Mutating a nanobody against the methyltransferase TrmO

A tryptophan on a beta strand is the most distinctive residue of this site on TrmO, the tRNA (N6-threonylcarbamoyladenosine(37)-N6)-methyltransferase. Around it lie acidic side chains and short loops. All structures and binding changes here were computed, and none was checked by experiment.

Target sequence: MSISFKAIGTIHTPYFDLNTPHQPLPDAPGDFWIALNPDYASALETLQTFNYIYILYYLDQATPSTEMLTRTPWAPELEIGLFASRSPQRPNPIGLSIVKLKEIQGNELVISGIDAYNGTPLLDIKPYMYFLDSKEDANNGWFDTLPDKEHTMAHALGLSHDHNATQGHENVHKHQHDDHDHDHGHVHNHNHSNHSHEHND

Starting nanobody (VHH): QVQLVESGGGLVQPRGSLRLSCAASGFSVKDRTMSWYRQAPGKEREMVSTISSRDGSTNYSDSVKGRFTISRDNAKNTVYLHMNSLKPEDTAVYYCNALLKEERPWGQGTQVTVSS

A model of the two together, with the target as the first chain:
Amino acid sequence: MSISFKAIGTIHTPYFDLNTPHQPLPDAPGDFWIALNPDYASALETLQTFNYIYILYYLDQATPSTEMLTRTPWAPELEIGLFASRSPQRPNPIGLSIVKLKEIQGNELVISGIDAYNGTPLLDIKPYMYFLDSKEDANNGWFDTLPDKEHTMAHALGLSHDHNATQGHENVHKHQHDDHDHDHGHVHNHNHSNHSHEHND
Amino acid sequence: QVQLVESGGGLVQPRGSLRLSCAASGFSVKDRTMSWYRQAPGKEREMVSTISSRDGSTNYSDSVKGRFTISRDNAKNTVYLHMNSLKPEDTAVYYCNALLKEERPWGQGTQVTVSS
Repeated sequence: MSISFKAIGTIHTPYFDLNTPHQPLPDAPGDFWIALNPDYASALETLQTFNYIYILYYLDQATPSTEMLTRTPWAPELEIGLFASRSPQRPNPIGLSIVKLKEIQGNELVISGIDAYNGTPLLDIKPYMYFLDSKEDANNGWFDTLPDKEHTMAHALGLSHDHNATQGHENVHKHQHDDHDHDHGHVHNHNHSNHSHEHND
Repeated sequence: QVQLVESGGGLVQPRGSLRLSCAASGFSVKDRTMSWYRQAPGKEREMVSTISSRDGSTNYSDSVKGRFTISRDNAKNTVYLHMNSLKPEDTAVYYCNALLKEERPWGQGTQVTVSS
């Protein structure tokens, strides 16, 4: 059985080709915004009263996978079920992100960073509702078994590391604002050229 | 002091064309996402097209996509709506808007009438 969806808008990011950078931080530099199809603009009414929203989008550049087991960059020696991962290479490459809603202007929404390519089709928007969606007893499954999970979490969240754990390594990490993969020396730098301008009334 | 003045409407035959103009003063059209709305008698005002201040990209409602084109001329501080293949259903008063905050000015609009 097949089902079809209708794109309701377009996600804009600084990432213009198949070589997306690693997952951007919530405060990643560059413009992240949604242009909603005008037909749906009035559906944004009241959405500005929320500070976080879900967005669902279609990863139309993802290669479909026939494999139901996968390995992630966070745990390359661990084979997991595809649905226990957030890999874009899946039967239906639906992206799901919770983003900060910074501003709405007409049919345009300014949001926090996501790792989608520029031009990614938007499928849906839902408000994040703290009393329903917050799950304080949640865990991270297999991720909680990783020996370096705190380091990996800091990289995924874009937090600065304290490098005193580098243990006698004289070439301490000099990367400001940038993340590393597994190594502390991760570098993530956005030098996008498009002008982003905020207006004051 | 912010003003938007729509012009270019009129009576046109089906399949005809019109170009609407929106002359802006008090701000630069390149600095704001500009939009066209329309309101037919007895209907709510609806957004039909936008041109983004962020990257110049354009968006259209499904009812006008492929027939209407929004553009802007920054030197004249003017936004245009090029309307082709007009249908009686396009009959409405057309307004432009700068998508500013609560102080968004509406112009007087320009009437487009497509006779059957």

Numbering runs sequentially along each chain and follows no antibody scheme. In the starting model, binder T33 in CDR1 and S52 in CDR2 hydrogen-bonded to target E108, and binder R54 formed a salt bridge with it. Binder R54 and D55 lay against target W33, while binder T50, N59 and L99 met target N107, P38 and G106, respectively. From the nanobody framework, M47 covered target P38, A41, G106 and N107, and D62 reached target K6, N37 and D39.

Every mutation was in the binder. Each variant was built on and compared with the working design, meaning the best one so far.

1. Variant: S to Y at position 52 and R to H at position 54; predicted classification: strongly affinity-reducing. Both original CDR2 residues had engaged target E108, and the variant could not be placed reliably on the target. Disturbing a hydrogen bond and a salt bridge to the same carboxylate may have been too costly. The starting design was retained.

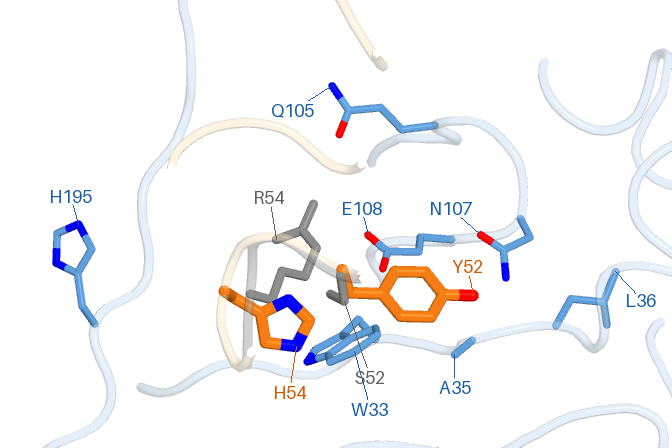
Binder S52Y and R54H overlaid on the earlier pose near target W33, N107 and E108, with old side chains gray, new ones orange and target residues blue. These views use one predicted model apiece and draw its polar contacts as dashes; the description keeps to bonds found in a majority of the models.

2. Next came N to S at position 59 and L to N at position 99. Predicted call: enhanced binding. Binder S59 kept the contact with target P38, while N99 in CDR3 touched target Q105 as well as G106. An amide may suit that polar edge better than leucine, although neither mutation was tested alone. Both entered the working design.

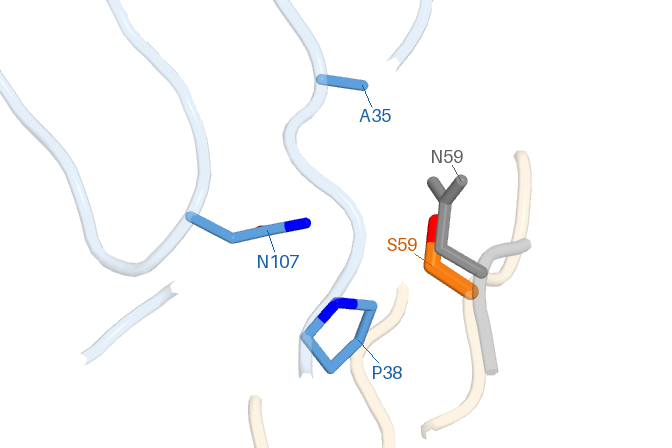
Binder N59S beside target A35, P38 and N107.

3. Following S to Y at position 52 and S to R at position 53, the complex was predicted to be far less stable. Binder S52 had bonded to target E108, whereas S53 had no lasting contact. Two large neighbors might have crowded CDR2, but there was no trustworthy pose to confirm that. Neither was kept.

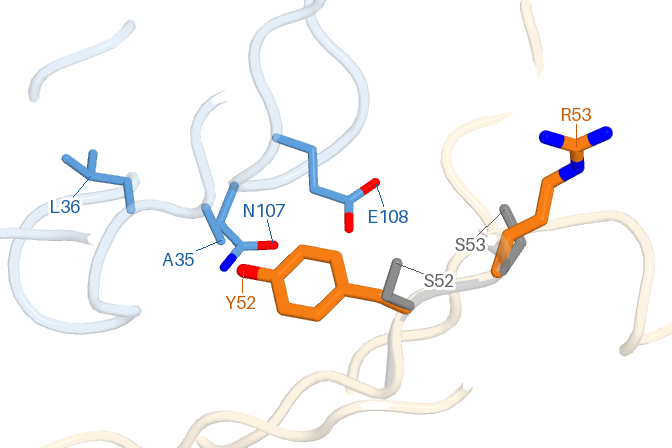
Binder S52Y and S53R superimposed on the earlier pose, with target A35, N107 and E108.

4. Assuming the binder acquired T to P at position 50, D to K at position 55 and N to R at position 99, the complex was expected to be much less stable. The old residues had touched target N107, W33 and the Q105/G106 pair, respectively, and no dependable pose remained. Proline removes a backbone hydrogen-bond donor and lysine reversed a charge, so several causes were plausible. The variant was dropped.

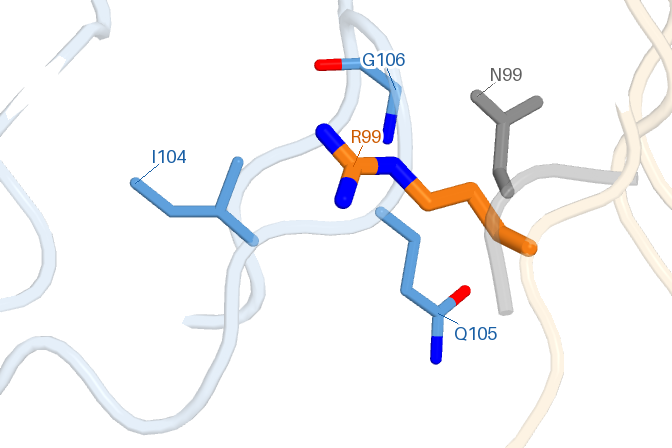
Binder N99R overlaid on the earlier pose near target I104, Q105 and G106.

5. S to H at position 52 with N to S at position 99 left the nanobody a much weaker predicted binder. Binder H52 still bonded to target E108 and also lay against W33 and A35, while binder S99 hydrogen-bonded to target Q105. However, binder R54 switched its salt bridge from target E108 to D31. That rearrangement may have outweighed the new contacts, and the pair was discarded.

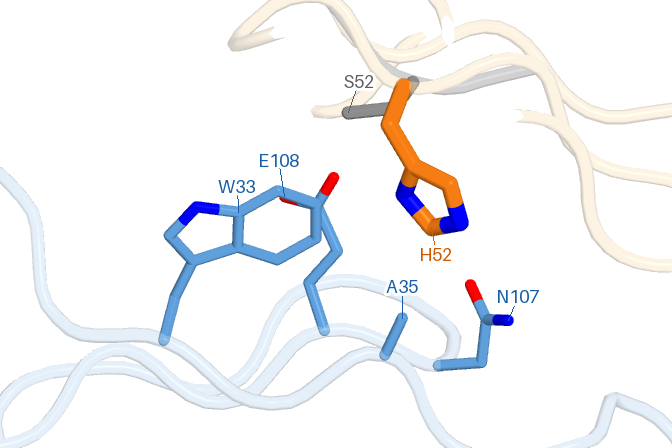
Binder S52H among target W33, A35, N107 and E108.

6. The substitutions S to K at position 52, R to I at position 54 and D to K at position 55 sharply reduced predicted affinity. They replaced CDR2 contacts with target E108 and W33, and the model found no convincing arrangement. Adding lysines near an acidic patch apparently could not stand in for well-positioned partners. The working design stood.

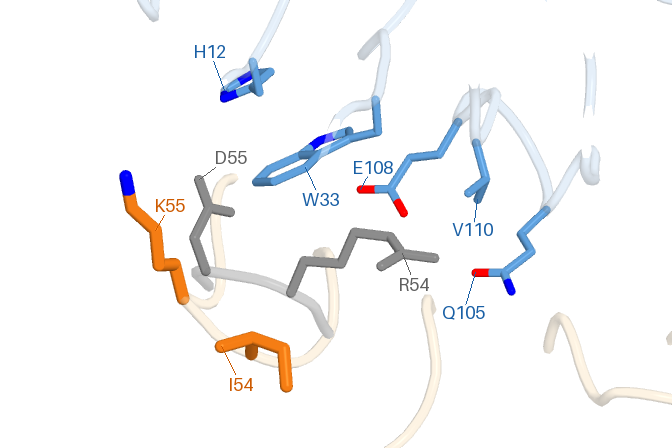
Binder R54I and D55K placed on the earlier pose, with target H12, W33 and E108.

7. Variant: S to N at position 59, N to D at position 99 and L to N at position 100; predicted classification: affinity-reducing. Binder N59 still met target P38, but binder D99 kept only target G106, and binder N100 merely grazed target Q105. Binder D62 gained a hydrogen bond to target N37. A new carboxylate facing an acidic surface, or the larger residue at 59, could explain the decline. None was adopted.

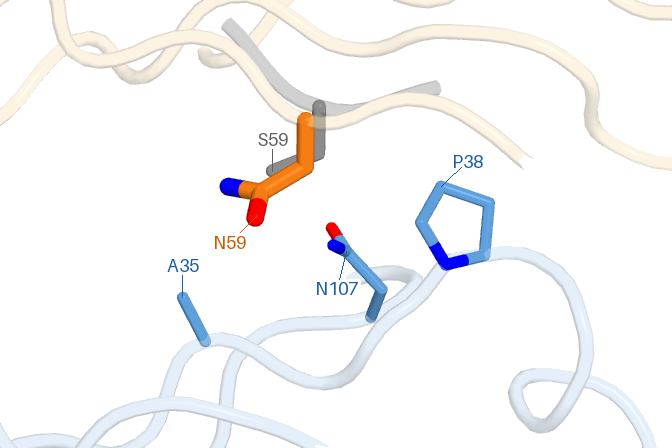
Binder S59N next to target A35, P38 and N107.

8. Next came D to S at position 55, S to N at position 59 and N to L at position 99. Predicted call: greatly reduced binding. Two mutations were reversions, so this rejected variant was simply the starting design with serine at 55. Unlike the start, it had no reliable pose, suggesting that binder D55 mattered, either by resting against target W33 or by shaping CDR2.

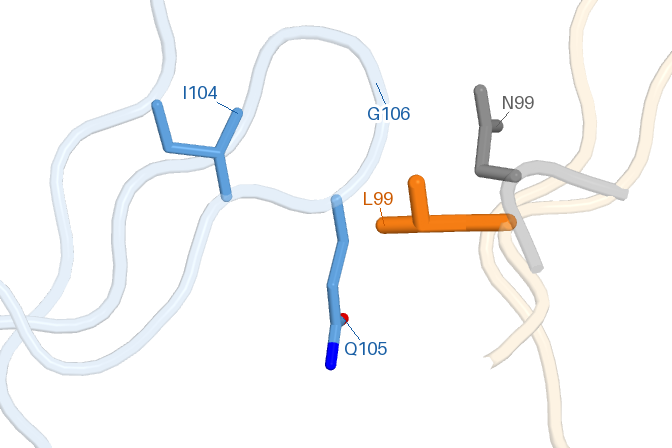
Binder N99L superimposed on the earlier pose beside target I104, Q105 and G106.

9. Following T to I at position 50, S to L at position 52 and R to Y at position 54, the modelled complex was far less stable. Polar side chains facing target N107 and E108 became more hydrophobic, and the binding geometry was unresolved. Covering a carboxylate while removing its partners is generally expensive, which may have applied here. Nothing was carried forward.

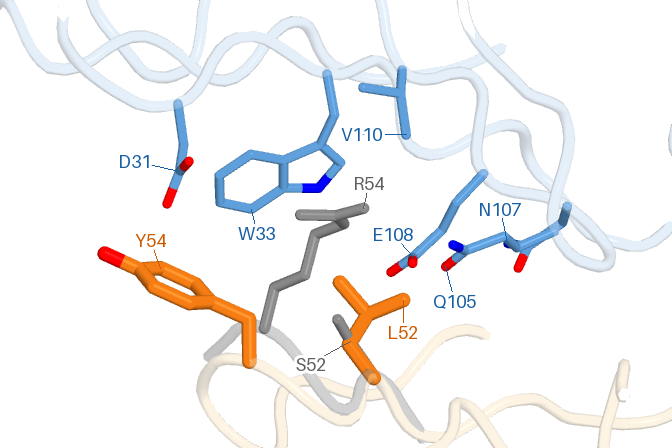
Binder S52L and R54Y overlaid on the earlier pose, with target W33, N107 and E108.

10. Assuming the binder took on S to R at position 53, S to N at position 59 and N to T at position 99, the complex was expected to be less stable. Binder R53 only brushed target Q105, and binder N59 stayed against target P38. Binder T99 made only faint contact with target Q105 and G106, so looser CDR3 packing may have contributed. The variant was set aside.

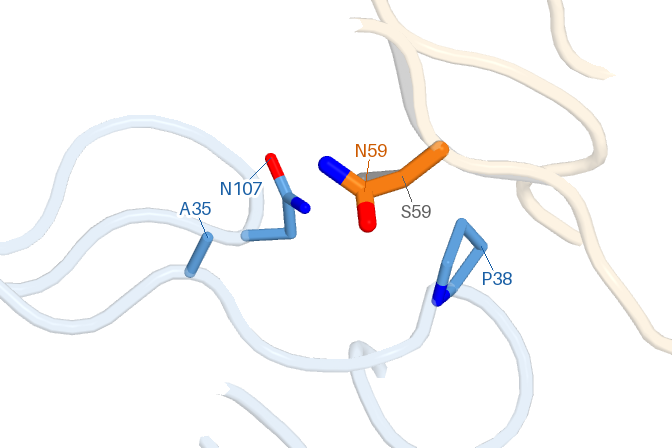
Binder S59N with target A35, P38 and N107.

11. T to S at position 50 with R to I at position 54 left the nanobody a far weaker binder in the prediction. Threonine had rested on target N107, and arginine had both covered target W33 and paired with E108. Isoleucine offers a carboxylate no polar partner, a possible cause, though no credible pose emerged. Both were dropped.

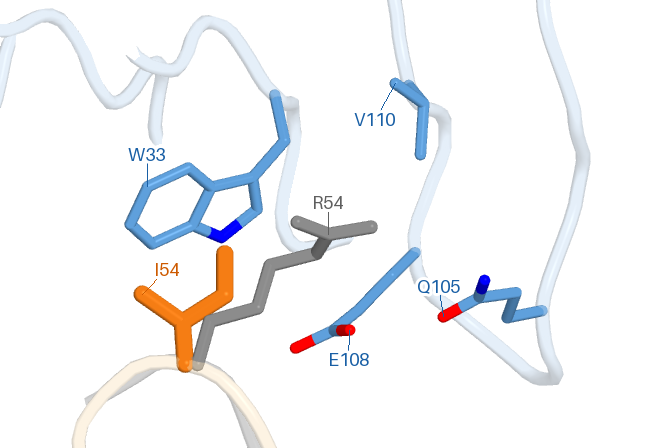
Binder R54I placed on the earlier pose near target W33, E108 and V110.

12. The substitutions S to R at position 52 and R to L at position 54 greatly reduced computed affinity. They effectively moved the arginine two places along CDR2, replacing two partners of target E108, and the nanobody's placement became uncertain. Net charge was unchanged, suggesting that side-chain position and fit mattered. The working design stayed as it was.

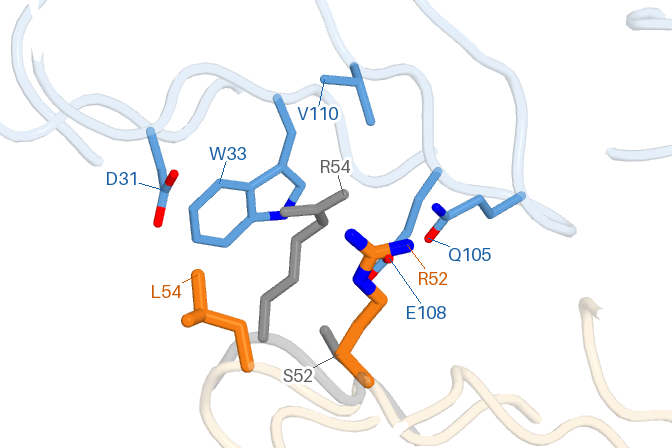
Binder S52R and R54L superimposed on the earlier pose, with target D31, W33 and E108.

13. Variant: S to R at position 53, R to H at position 54 and L to N at position 100; predicted classification: affinity-enhancing. Binder R53 formed a new salt bridge with target E103, while H54 stayed on target W33 without the old bridge to E108. Binder N100 made no stable contact. Hydrogen bonds also appeared from binder T50 and S59 to target N107, and from binder D62 to target N37. R53 had previously appeared in losing variants alongside R54, so its value may have depended on its neighbors. All three joined the working design.

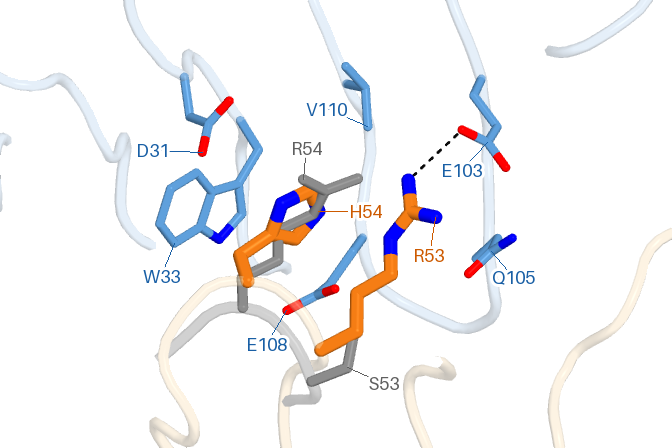
Binder S53R and R54H near target W33, E103 and E108.

14. Next came R to Y at position 32, S to Y at position 52 and E to N at position 102. Predicted call: greatly reduced binding. Binder R32 had skimmed target Q105, binder S52 had bonded to target E108, and binder E102 had no persistent contact. Without a dependable pose, the contacts could not identify the cause. The variant was discarded.

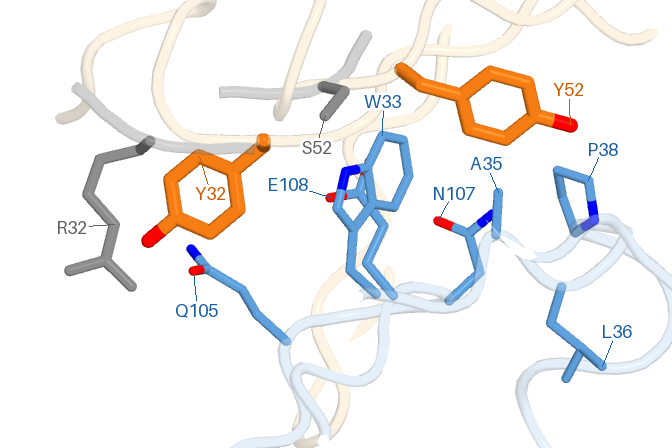
Binder R32Y and S52Y with target W33, Q105, N107 and E108.

15. Following S to M at position 52, R to F at position 53 and D to Y at position 55, the complex was computed to be much less stable. The old side chains had engaged target E108, E103 and W33, respectively. Their bulky, uncharged replacements gave no settled pose, plausibly because a hydrogen bond and a salt bridge were removed together. None was kept.

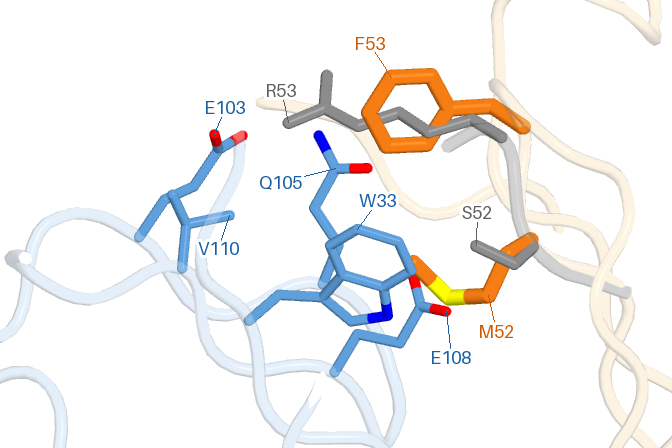
Binder S52M and R53F overlaid on the earlier pose near target W33, E103 and E108.

16. Assuming the binder acquired R to S at position 53, S to N at position 59 and N to T at position 100, the complex was expected to be far less stable. Binder R53 had paired with target E103 and binder S59 had bonded to target N107, while N100 had no regular partner. No reliable pose survived. With histidine already at 54, losing the remaining CDR2 arginine was a likely contributor. The working design was unchanged.

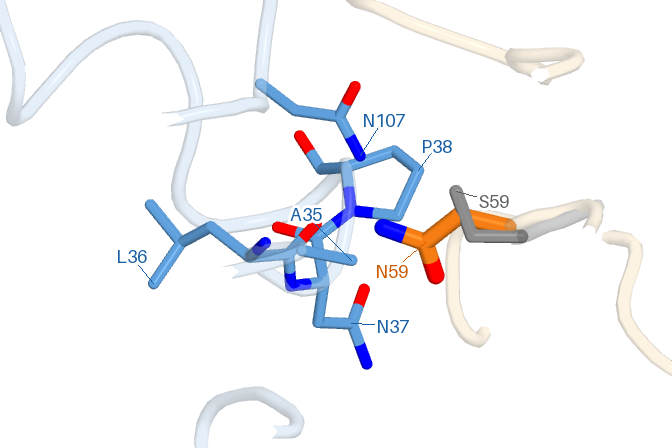
Binder S59N placed on the earlier pose beside target N37, P38 and N107.

17. M to T at position 34, S to Y at position 52 and E to N at position 102 left the nanobody a stronger predicted binder. Binder Y52 traded serine's hydrogen bond to target E108 for one to N107, and spread its ring across target W33, A35, N107 and E108. Target E108 gained a salt bridge from binder R53 and a hydrogen bond from H54, and binder T33 gained a backbone hydrogen bond to target Q105. Binder S59 and D62 lost their bonds to target N107 and N37, and binder N99 left target G106. Neither T34 nor N102 steadily touched the target. Variant 14 differed only at positions 32 and 34, so keeping R32, introducing T34 or both may have let the loops accommodate tyrosine. All three mutations were kept.

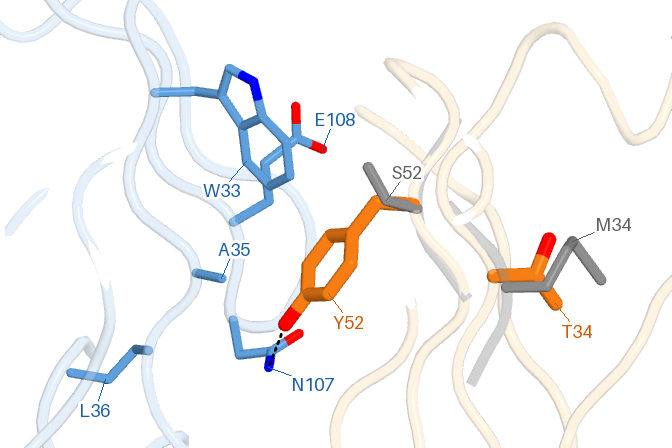
Binder M34T and S52Y with target W33, A35, N107 and E108.

Variant 17 was the best overall, with a confidently modelled interface and far better predicted binding than the start. It carried T34, Y52, R53, H54, S59, N99, N100 and N102.

Final sequence: QVQLVESGGGLVQPRGSLRLSCAASGFSVKDRTTSWYRQAPGKEREMVSTIYRHDGSTSYSDSVKGRFTISRDNAKNTVYLHMNSLKPEDTAVYYCNANNKNERPWGQGTQVTVSS

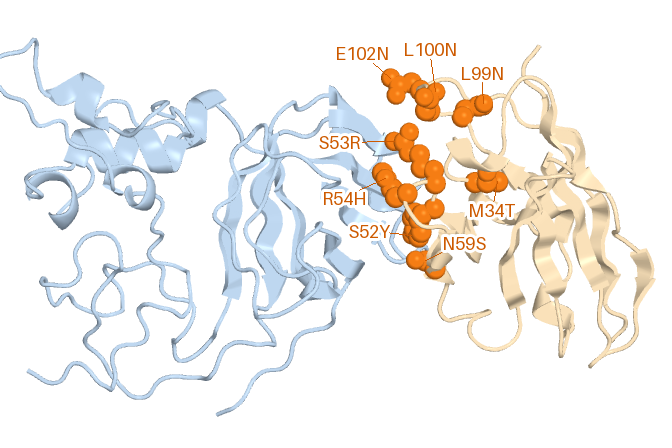
The final complex, with the target pale blue, the binder pale orange and side chains that differ from the start as orange spheres.

Against this target, the predictions favored an interface carried mainly by CDR2, with polar partners for target E108 and E103 and packing against target W33. In the best model, binder R53 bridged both glutamates, T33 and H54 hydrogen-bonded to target E108, and binder H54 and D55 rested on the tryptophan. Binder T50 held target N107, while the nonpolar framework M47, never varied, covered the patch around target P38 and G106. A small serine at binder position 59 and neutral amides at 99 and 100 accompanied improvements, though their individual effects were not isolated.

Binder position 52 depended on context. Every variant that replaced its serine lost, except the one combining Y52 with R32, T34, R53 and H54, in which target E108 had other partners. The predictions disfavored variants that put aliphatic residues at 54, replaced T50 or D55, or left CDR2 without a well-placed arginine, although most of that evidence came from combined mutations. They favored aromatic bulk beside the target's tryptophan only where the nearby glutamates kept their polar partners.